# Mutating a minibinder against cytochrome b-c1 complex subunit 7

The target is subunit 7 of the cytochrome b-c1 complex, part of the mitochondrial respiratory chain, from a bilaterian animal.

Target sequence: MSKYVARVGPAVFSKLGKWAYNMSGFNQYGLYRDDCLYENEDVAEAVRRLPRKLYDERNYRILRALHLSMTKTILPKEQWTKYEEDIKYLEPYLNEVQKEREEREEWSKTH

The site is largely helical, with a stretch rich in nonpolar and aromatic side chains, adjoining loops and part of a more distant helix. The binder has 63 residues, arranged as two helices joined by a loop.

Starting design: SSPAEEAILEQAFNLGMAFVEELVSELMPGASDEEKEDFRRAAKDVLLEAVSLARTLFRILNQ

Co-folded model of the target and the binder:
Amino acid sequence: MSKYVARVGPAVFSKLGKWAYNMSGFNQYGLYRDDCLYENEDVAEAVRRLPRKLYDERNYRILRALHLSMTKTILPKEQWTKYEEDIKYLEPYLNEVQKEREEREEWSKTH
Amino acid sequence: SSPAEEAILEQAFNLGMAFVEELVSELMPGASDEEKEDFRRAAKDVLLEAVSLARTLFRILNQ
């Protein structure tokens, strides 16, 4: 990261990130960012590893979003997911899954 | 995603890149061309992630 970008970057990227978050639309349906990740093999495995509580909460948010979509409504604004409060609940599990796959691939190259 | 949904995503991406150019102009007037281009590249990755999330949202809502 350049010296100039390092100096102004955090504030600028936070502003861009908030804008992008609100334009994506999922916050109006009460979804977190991690609810909306494309479900490739790694994401699917990460979801399988979730503690029961987080898994059930994820399913609830998705079912609520489907109901809102079918009735062509959105949540009241006070219930929208907020950029600053978005919980990246899947990231620890996804990072672990991806690290395991990289280790497996590295082992395969040497054996 | 349908053709109409992909057109919406393309327009959102283009609007986002226009916003990025406003940020560069407003907040980076003293930056070199290389520094501006590095910022644009990183900002594009943020927008591409947002598009990916919106595409997945379309899939969830179309079930």

All structures here are computed, and every effect on binding is a judgment drawn from how a structure prediction model rates the interface, with nothing measured. Each mutation is made on the best design so far, compared with it, and carried forward only if it improves on it.

## Nonpolar positions and a glycine in the binder's helices

Does the L57V variant weaken or strengthen the binder's association with the target?

It is predicted to weaken it. Valine is shorter than leucine and branches next to the backbone, which may suit the binder's second helix less well. Neither the starting design nor this one can be placed reliably on the target, so contacts offer no explanation.

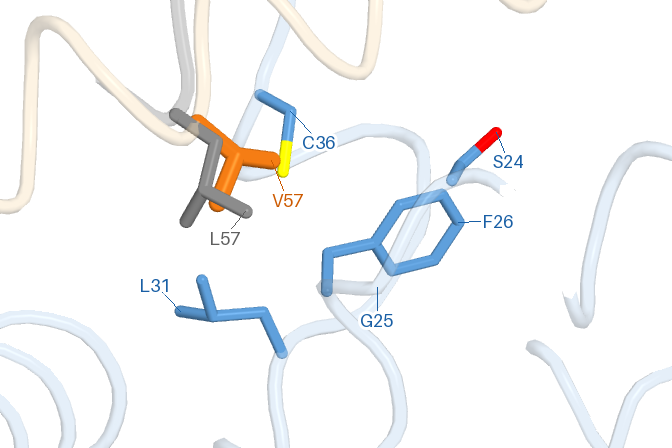
The binder's L57V mutation, with the old side chain in gray, the new one in orange, and target residues S24, G25, F26, L31 and C36 in blue. These views use one predicted model apiece and draw its polar contacts as dashes; the text goes by what most predictions agree on, which may be fewer bonds.

What would you expect I60Q to do to the strength of binding, if anything?

The expected result is weaker binding. A nonpolar side chain near the end of the second helix becomes a polar amide. Losing hydrophobic surface could be the cause, but the binder's placement is uncertain both before and after.

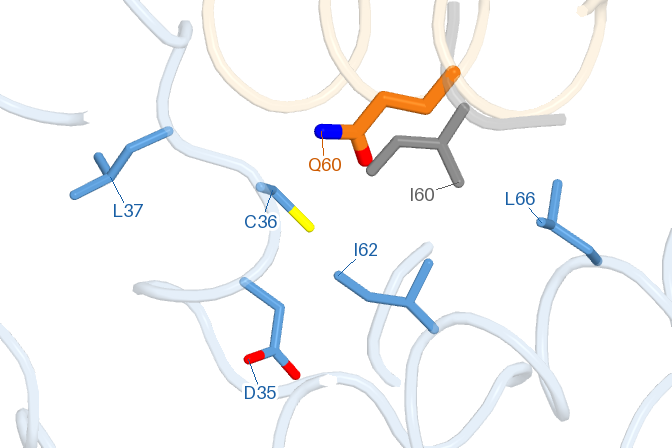
I60Q on the binder, shown with target residues D35, C36, L37, I62 and L66.

If we make G16V, do we lose affinity?

Yes, predicted affinity falls. Valine adds a branched side chain to the first helix where glycine has none, and there may be little room for it. With no dependable bound structure this remains a guess, and the starting design stays the best so far.

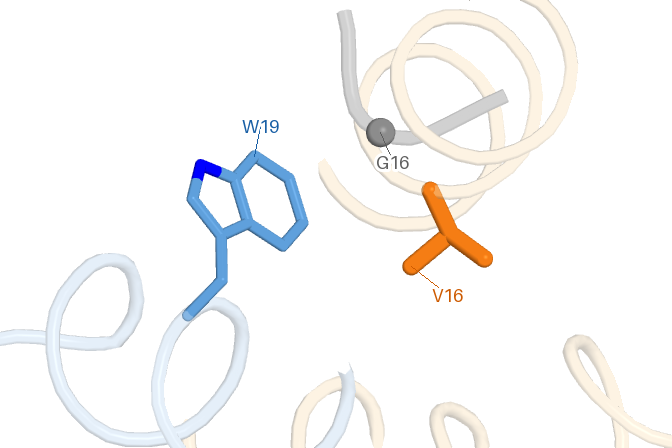
G16V on the binder, shown with target W19.

## Along the binder's second helix

If the T56N variant were made, would it lose its grip on the target?

No, its modelled grip tightens greatly. With threonine the binder has no well-defined position, whereas with asparagine it settles into place: N56 hydrogen bonds to the backbone of target C36 and rests against target Y38. The amide reaches farther than threonine's hydroxyl, which plausibly lets it meet the backbone where a target helix gives way to a loop. T56N is carried forward.

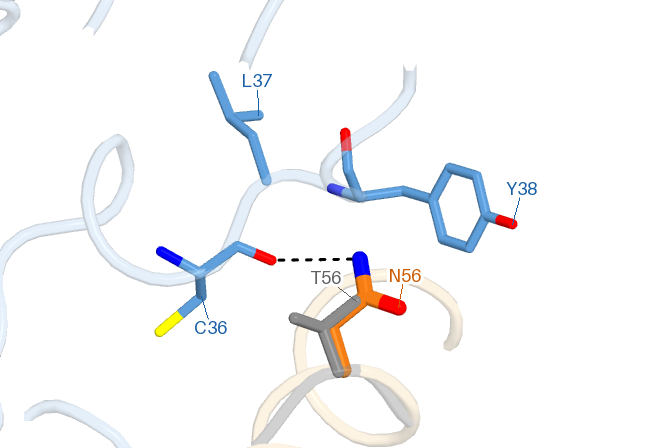
T56N on the binder, shown with target C36, L37 and Y38.

Does N56S make this a weaker binder of the target?

Yes, far weaker in the prediction. Asparagine's bond to the target C36 backbone and its contact with target Y38 give way to a complex with no reliable arrangement. Serine can form hydrogen bonds too, but like threonine it is probably too short to make this one.

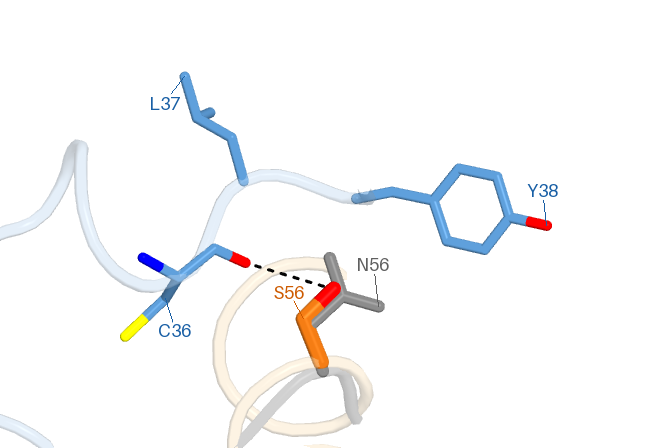
N56S on the binder, shown with target C36, L37 and Y38.

Does V46F weaken or strengthen the association?

It weakens the computed association sharply. Binder V46 sits against F13 and L16 on the nonpolar face of a target helix, and with phenylalanine the binder no longer docks convincingly. Both side chains are hydrophobic, so the likely problem is size: a ring in valine's place could prop the helices apart.

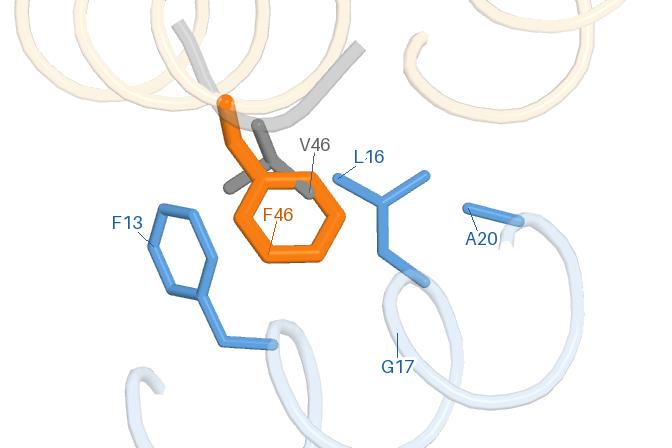
V46F on the binder, shown with target F13, L16, G17 and A20.

What, if anything, should R59E do to binding?

Probably nothing, as predicted binding is about the same. Binder R59 lies against target Y38, while glutamate finds no lasting partner on the target. Since both the lost contact and the reversed charge are tolerated, this position seems to contribute little. The best design so far keeps R59.

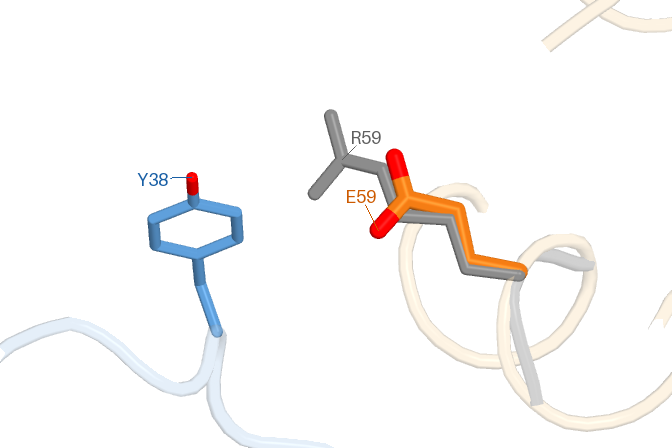
R59E on the binder, shown with target Y38.

If we make A43K, does affinity drop?

Yes, modelled affinity drops steeply. Binder A43 only grazes target F13 and L16, yet with lysine the binder's position becomes uncertain. A light contact need not mean spare room, and a long, charged side chain probably fits poorly against these nonpolar residues.

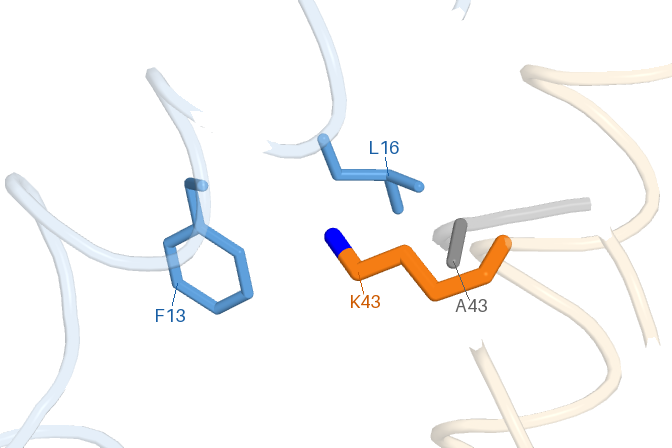
A43K on the binder, shown with target F13 and L16.

Would the L61R variant lose its grip on the target?

Yes, its grip is predicted to loosen greatly. Near the binder's C terminus, L61 nestles against target Y29, A65 and S69, bridging parts of the target that are far apart in sequence. With arginine, no trustworthy bound arrangement emerges. This patch offers no acidic partner, so burying a positive charge there is likely to be costly.

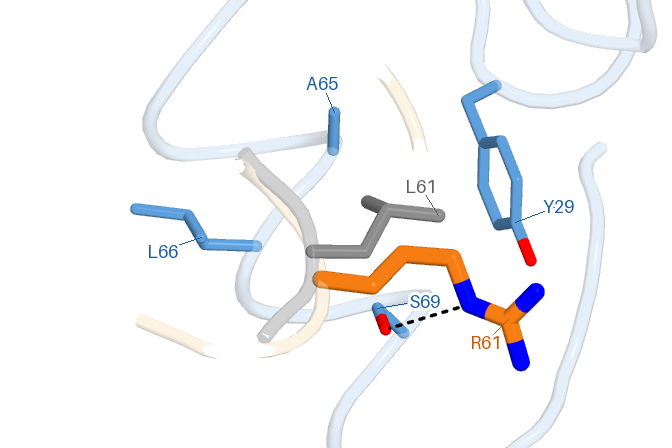
L61R on the binder, shown with target Y29, A65, L66 and S69.

Does N56D make the design a weaker binder?

Yes, it is computed to be much weaker. The binder loses its defined placement, in which N56 meets target C36 and Y38. Aspartate has almost the shape of asparagine, but it is charged and its side chain cannot donate a hydrogen bond. Taken with threonine and serine, this suggests that position 56 needs both reach and a donor for a backbone carbonyl.

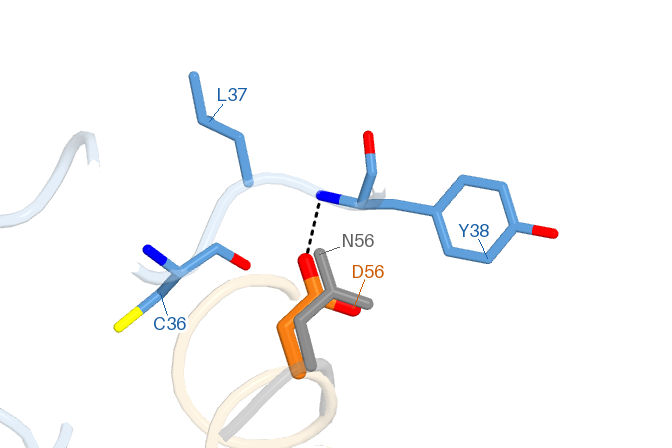
N56D on the binder, shown with target C36, L37 and Y38.

## Facing the target's N-terminal helical stretch

Does F39W weaken or strengthen the binder's association with the target?

It weakens it in the model. Early in the binder's second helix, F39 lies against target V12 and F13, and tryptophan touches the same residues. The contacts therefore do not explain the loss, though the larger ring may fit less comfortably.

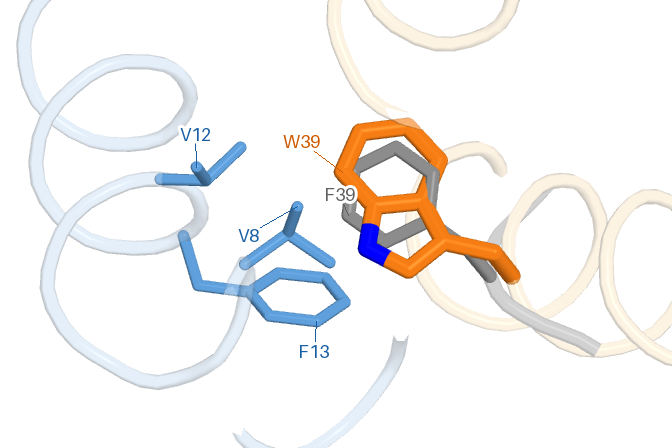
F39W on the binder, shown with target V8, V12 and F13.

What would you expect A12I to do to binding strength?

It is expected to strengthen binding considerably. In the binder's first helix, A12 only brushes target W19 and M23, whereas isoleucine makes solid contact with M23. The larger nonpolar side chain probably fills space that alanine leaves empty beside the flexible methionine. A12I joins T56N in the best design so far.

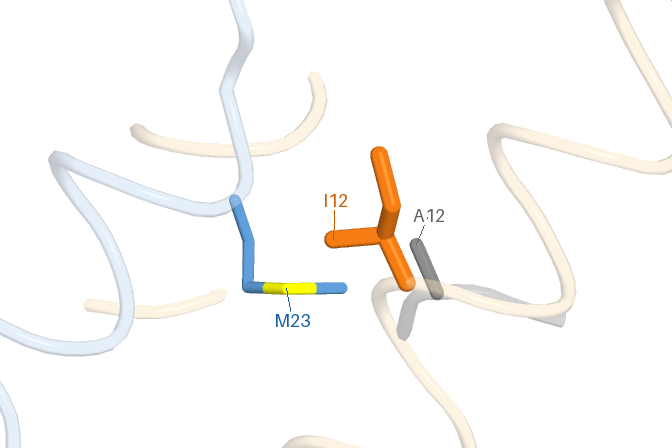
A12I on the binder, shown with target M23.

If we make A43G, do we lose affinity?

Yes, computed affinity falls. Glycine, like alanine, makes only glancing contact with target F13 and L16, so the contacts show no cause. Its flexibility may destabilize the binder's second helix. Alongside the lysine result, this points to a need for a small residue that favors a helix.

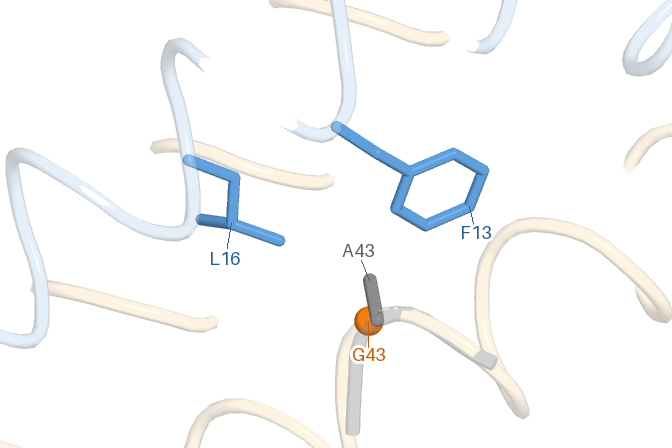
A43G on the binder, shown with target F13 and L16.

If the L23Y variant were made, would its hold on the target loosen?

Yes, its predicted hold loosens a great deal. L23, in the binder's first helix, fits among target V12, K15 and L16, but tyrosine keeps only V12. Binder F19, V20 and L27 also lose contact with target W19, L16 and V12, respectively, although binder L47 picks up target L16. The rigid ring seems to shift the first helix out of register.

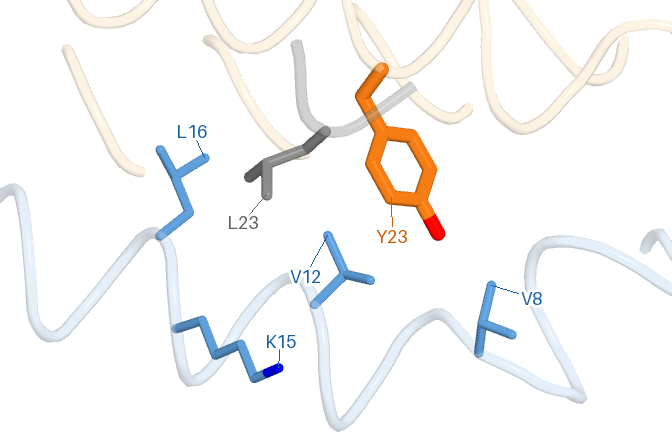
L23Y on the binder, shown with target V8, V12, K15 and L16.

Does F19Y make this a weaker binder of the target?

No, it is predicted to make a stronger one. At this position in the binder's first helix, both rings lie against target L16 and W19, so the contacts do not account for the gain. Tyrosine may preserve the aromatic packing while offering a hydroxyl to solvent at the rim of the interface. F19Y is carried forward with A12I and T56N.

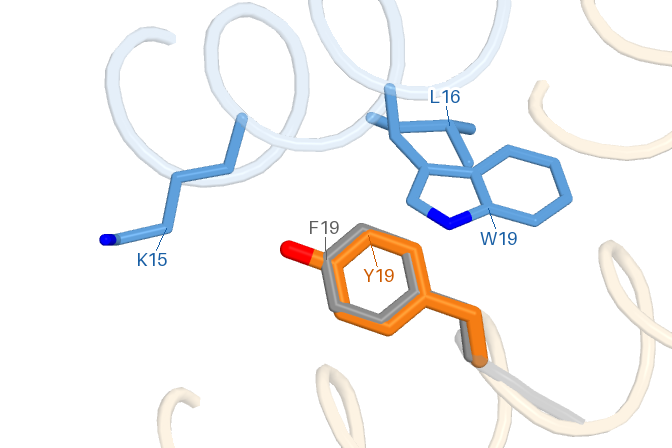
F19Y on the binder, shown with target K15, L16 and W19.

Does L15I weaken or strengthen the association?

It weakens the modelled association. Either side chain reaches from the binder's first helix to target W19, and the differences appear farther away. Binder L27 loses target K15 and the backbone of binder G30 loses its hydrogen bond to target Y4, while binder M28 gains contact with that tyrosine. Isoleucine's branching close to the backbone may nudge the helix enough to disturb its far end.

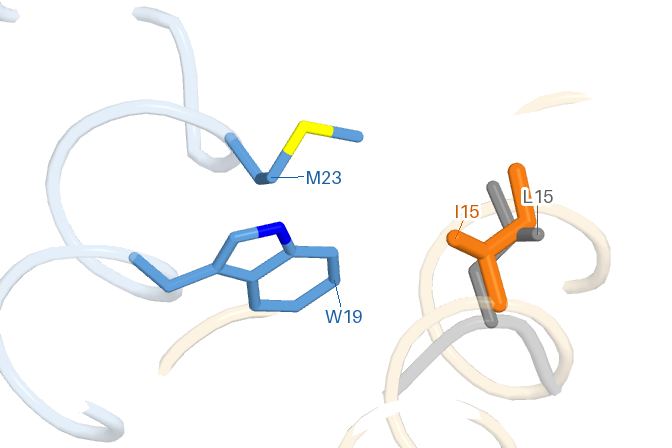
L15I on the binder, shown with target W19 and M23.

What effect, if any, would you expect from L23E?

Binding is expected to become far weaker. Like tyrosine, glutamate keeps target V12 but gives up target K15 and L16. Binder Y19 moves from target W19 to K15, and binder L27 loses target V12 and K15. New contacts from binder I12 to target W19 and binder M28 to target Y4 evidently do not compensate. Despite the nearby lysine, position 23 appears to need leucine's shape and nonpolar surface.

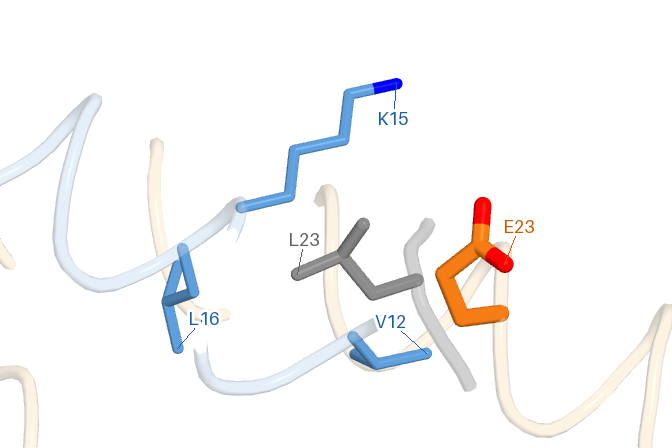
L23E on the binder, shown with target V12, K15 and L16.

## Around the loops of binder and target

If we make M28P, does it cost affinity?

No, predicted affinity is roughly kept. In the binder's loop, M28 skims target Y4 and V12, whereas proline settles on target V8. Binder E26 gains a salt bridge with target K15, and binder L27 and E35 now press against target Y4. In exchange, L27 leaves target V12 and K15, and binder G30 loses its backbone hydrogen bond to target Y4. Gains and losses seem to cancel, and M28 stays.

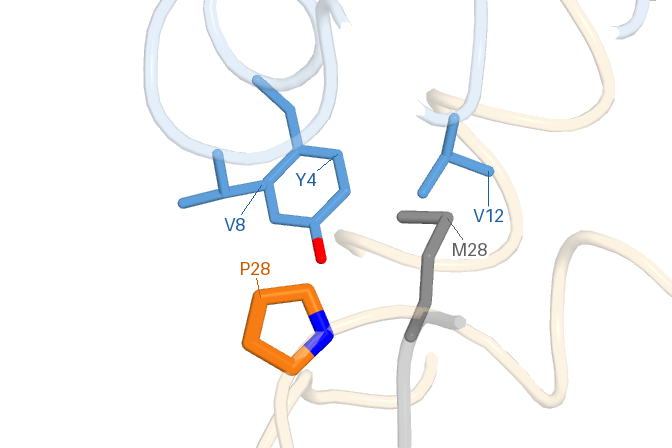
M28P on the binder, shown with target Y4, V8 and V12.

Would the A54Q variant lose its grip on the target?

Yes, its computed grip loosens greatly. A54, in the binder's second helix, sits against target S24, just before a target loop. Glutamine keeps that contact and adds a hydrogen bond to the backbone of target M23. However, binder A50 loses its contact with target A20 and its backbone hydrogen bond to target S24, and binder L57 parts from target Y29. The longer side chain probably wedges open a close fit, at a cost the new bond cannot repay.

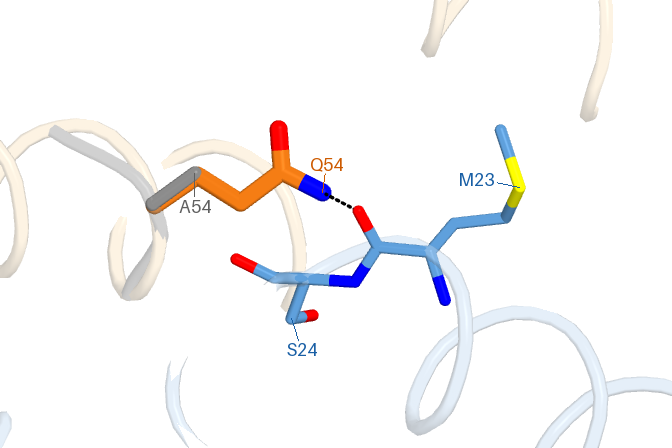
A54Q on the binder, shown with target M23 and S24.

## The interface as a whole

The best design overall carries A12I, F19Y and T56N. It is predicted to bind far better than the starting design, and its interface is modelled with confidence.

Final design: SSPAEEAILEQIFNLGMAYVEELVSELMPGASDEEKEDFRRAAKDVLLEAVSLARNLFRILNQ

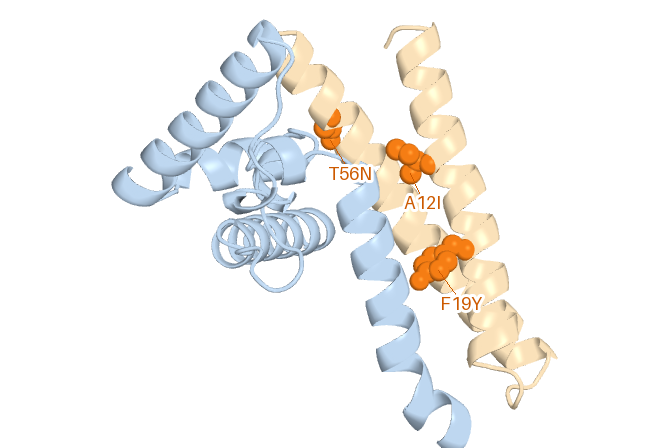
The whole final complex, with the target in pale blue, the binder in pale orange, and the side chains that differ from the start as orange spheres.

The predictions favor a mostly nonpolar binding face with a well-placed polar anchor. That anchor is binder N56, bonded to the backbone of target C36, where threonine, serine and aspartate all do much worse. On the binder's first helix, they favor isoleucine at 12 against target M23, leucine at 15 and tyrosine at 19 against target W19, and leucine at 23 among target V12, K15 and L16.

On the second helix, they favor F39 and V46 against the nonpolar face around target F13, alanine at 43 and 54, and L61 against target Y29, A65 and S69. Binder L57 and I60 are also preferred to the alternatives tried, though those comparisons lack a reliable structure. Binder positions 28 and 59 each tolerate a very different residue.

The changes to avoid, according to these predictions, are extra bulk at binder positions 23, 39, 43, 46 and 54, charge at 23, 43, 56 and 61, glycine at 43 and valine at 16. A larger side chain or a new hydrogen bond appears to help only when the surrounding packing survives it.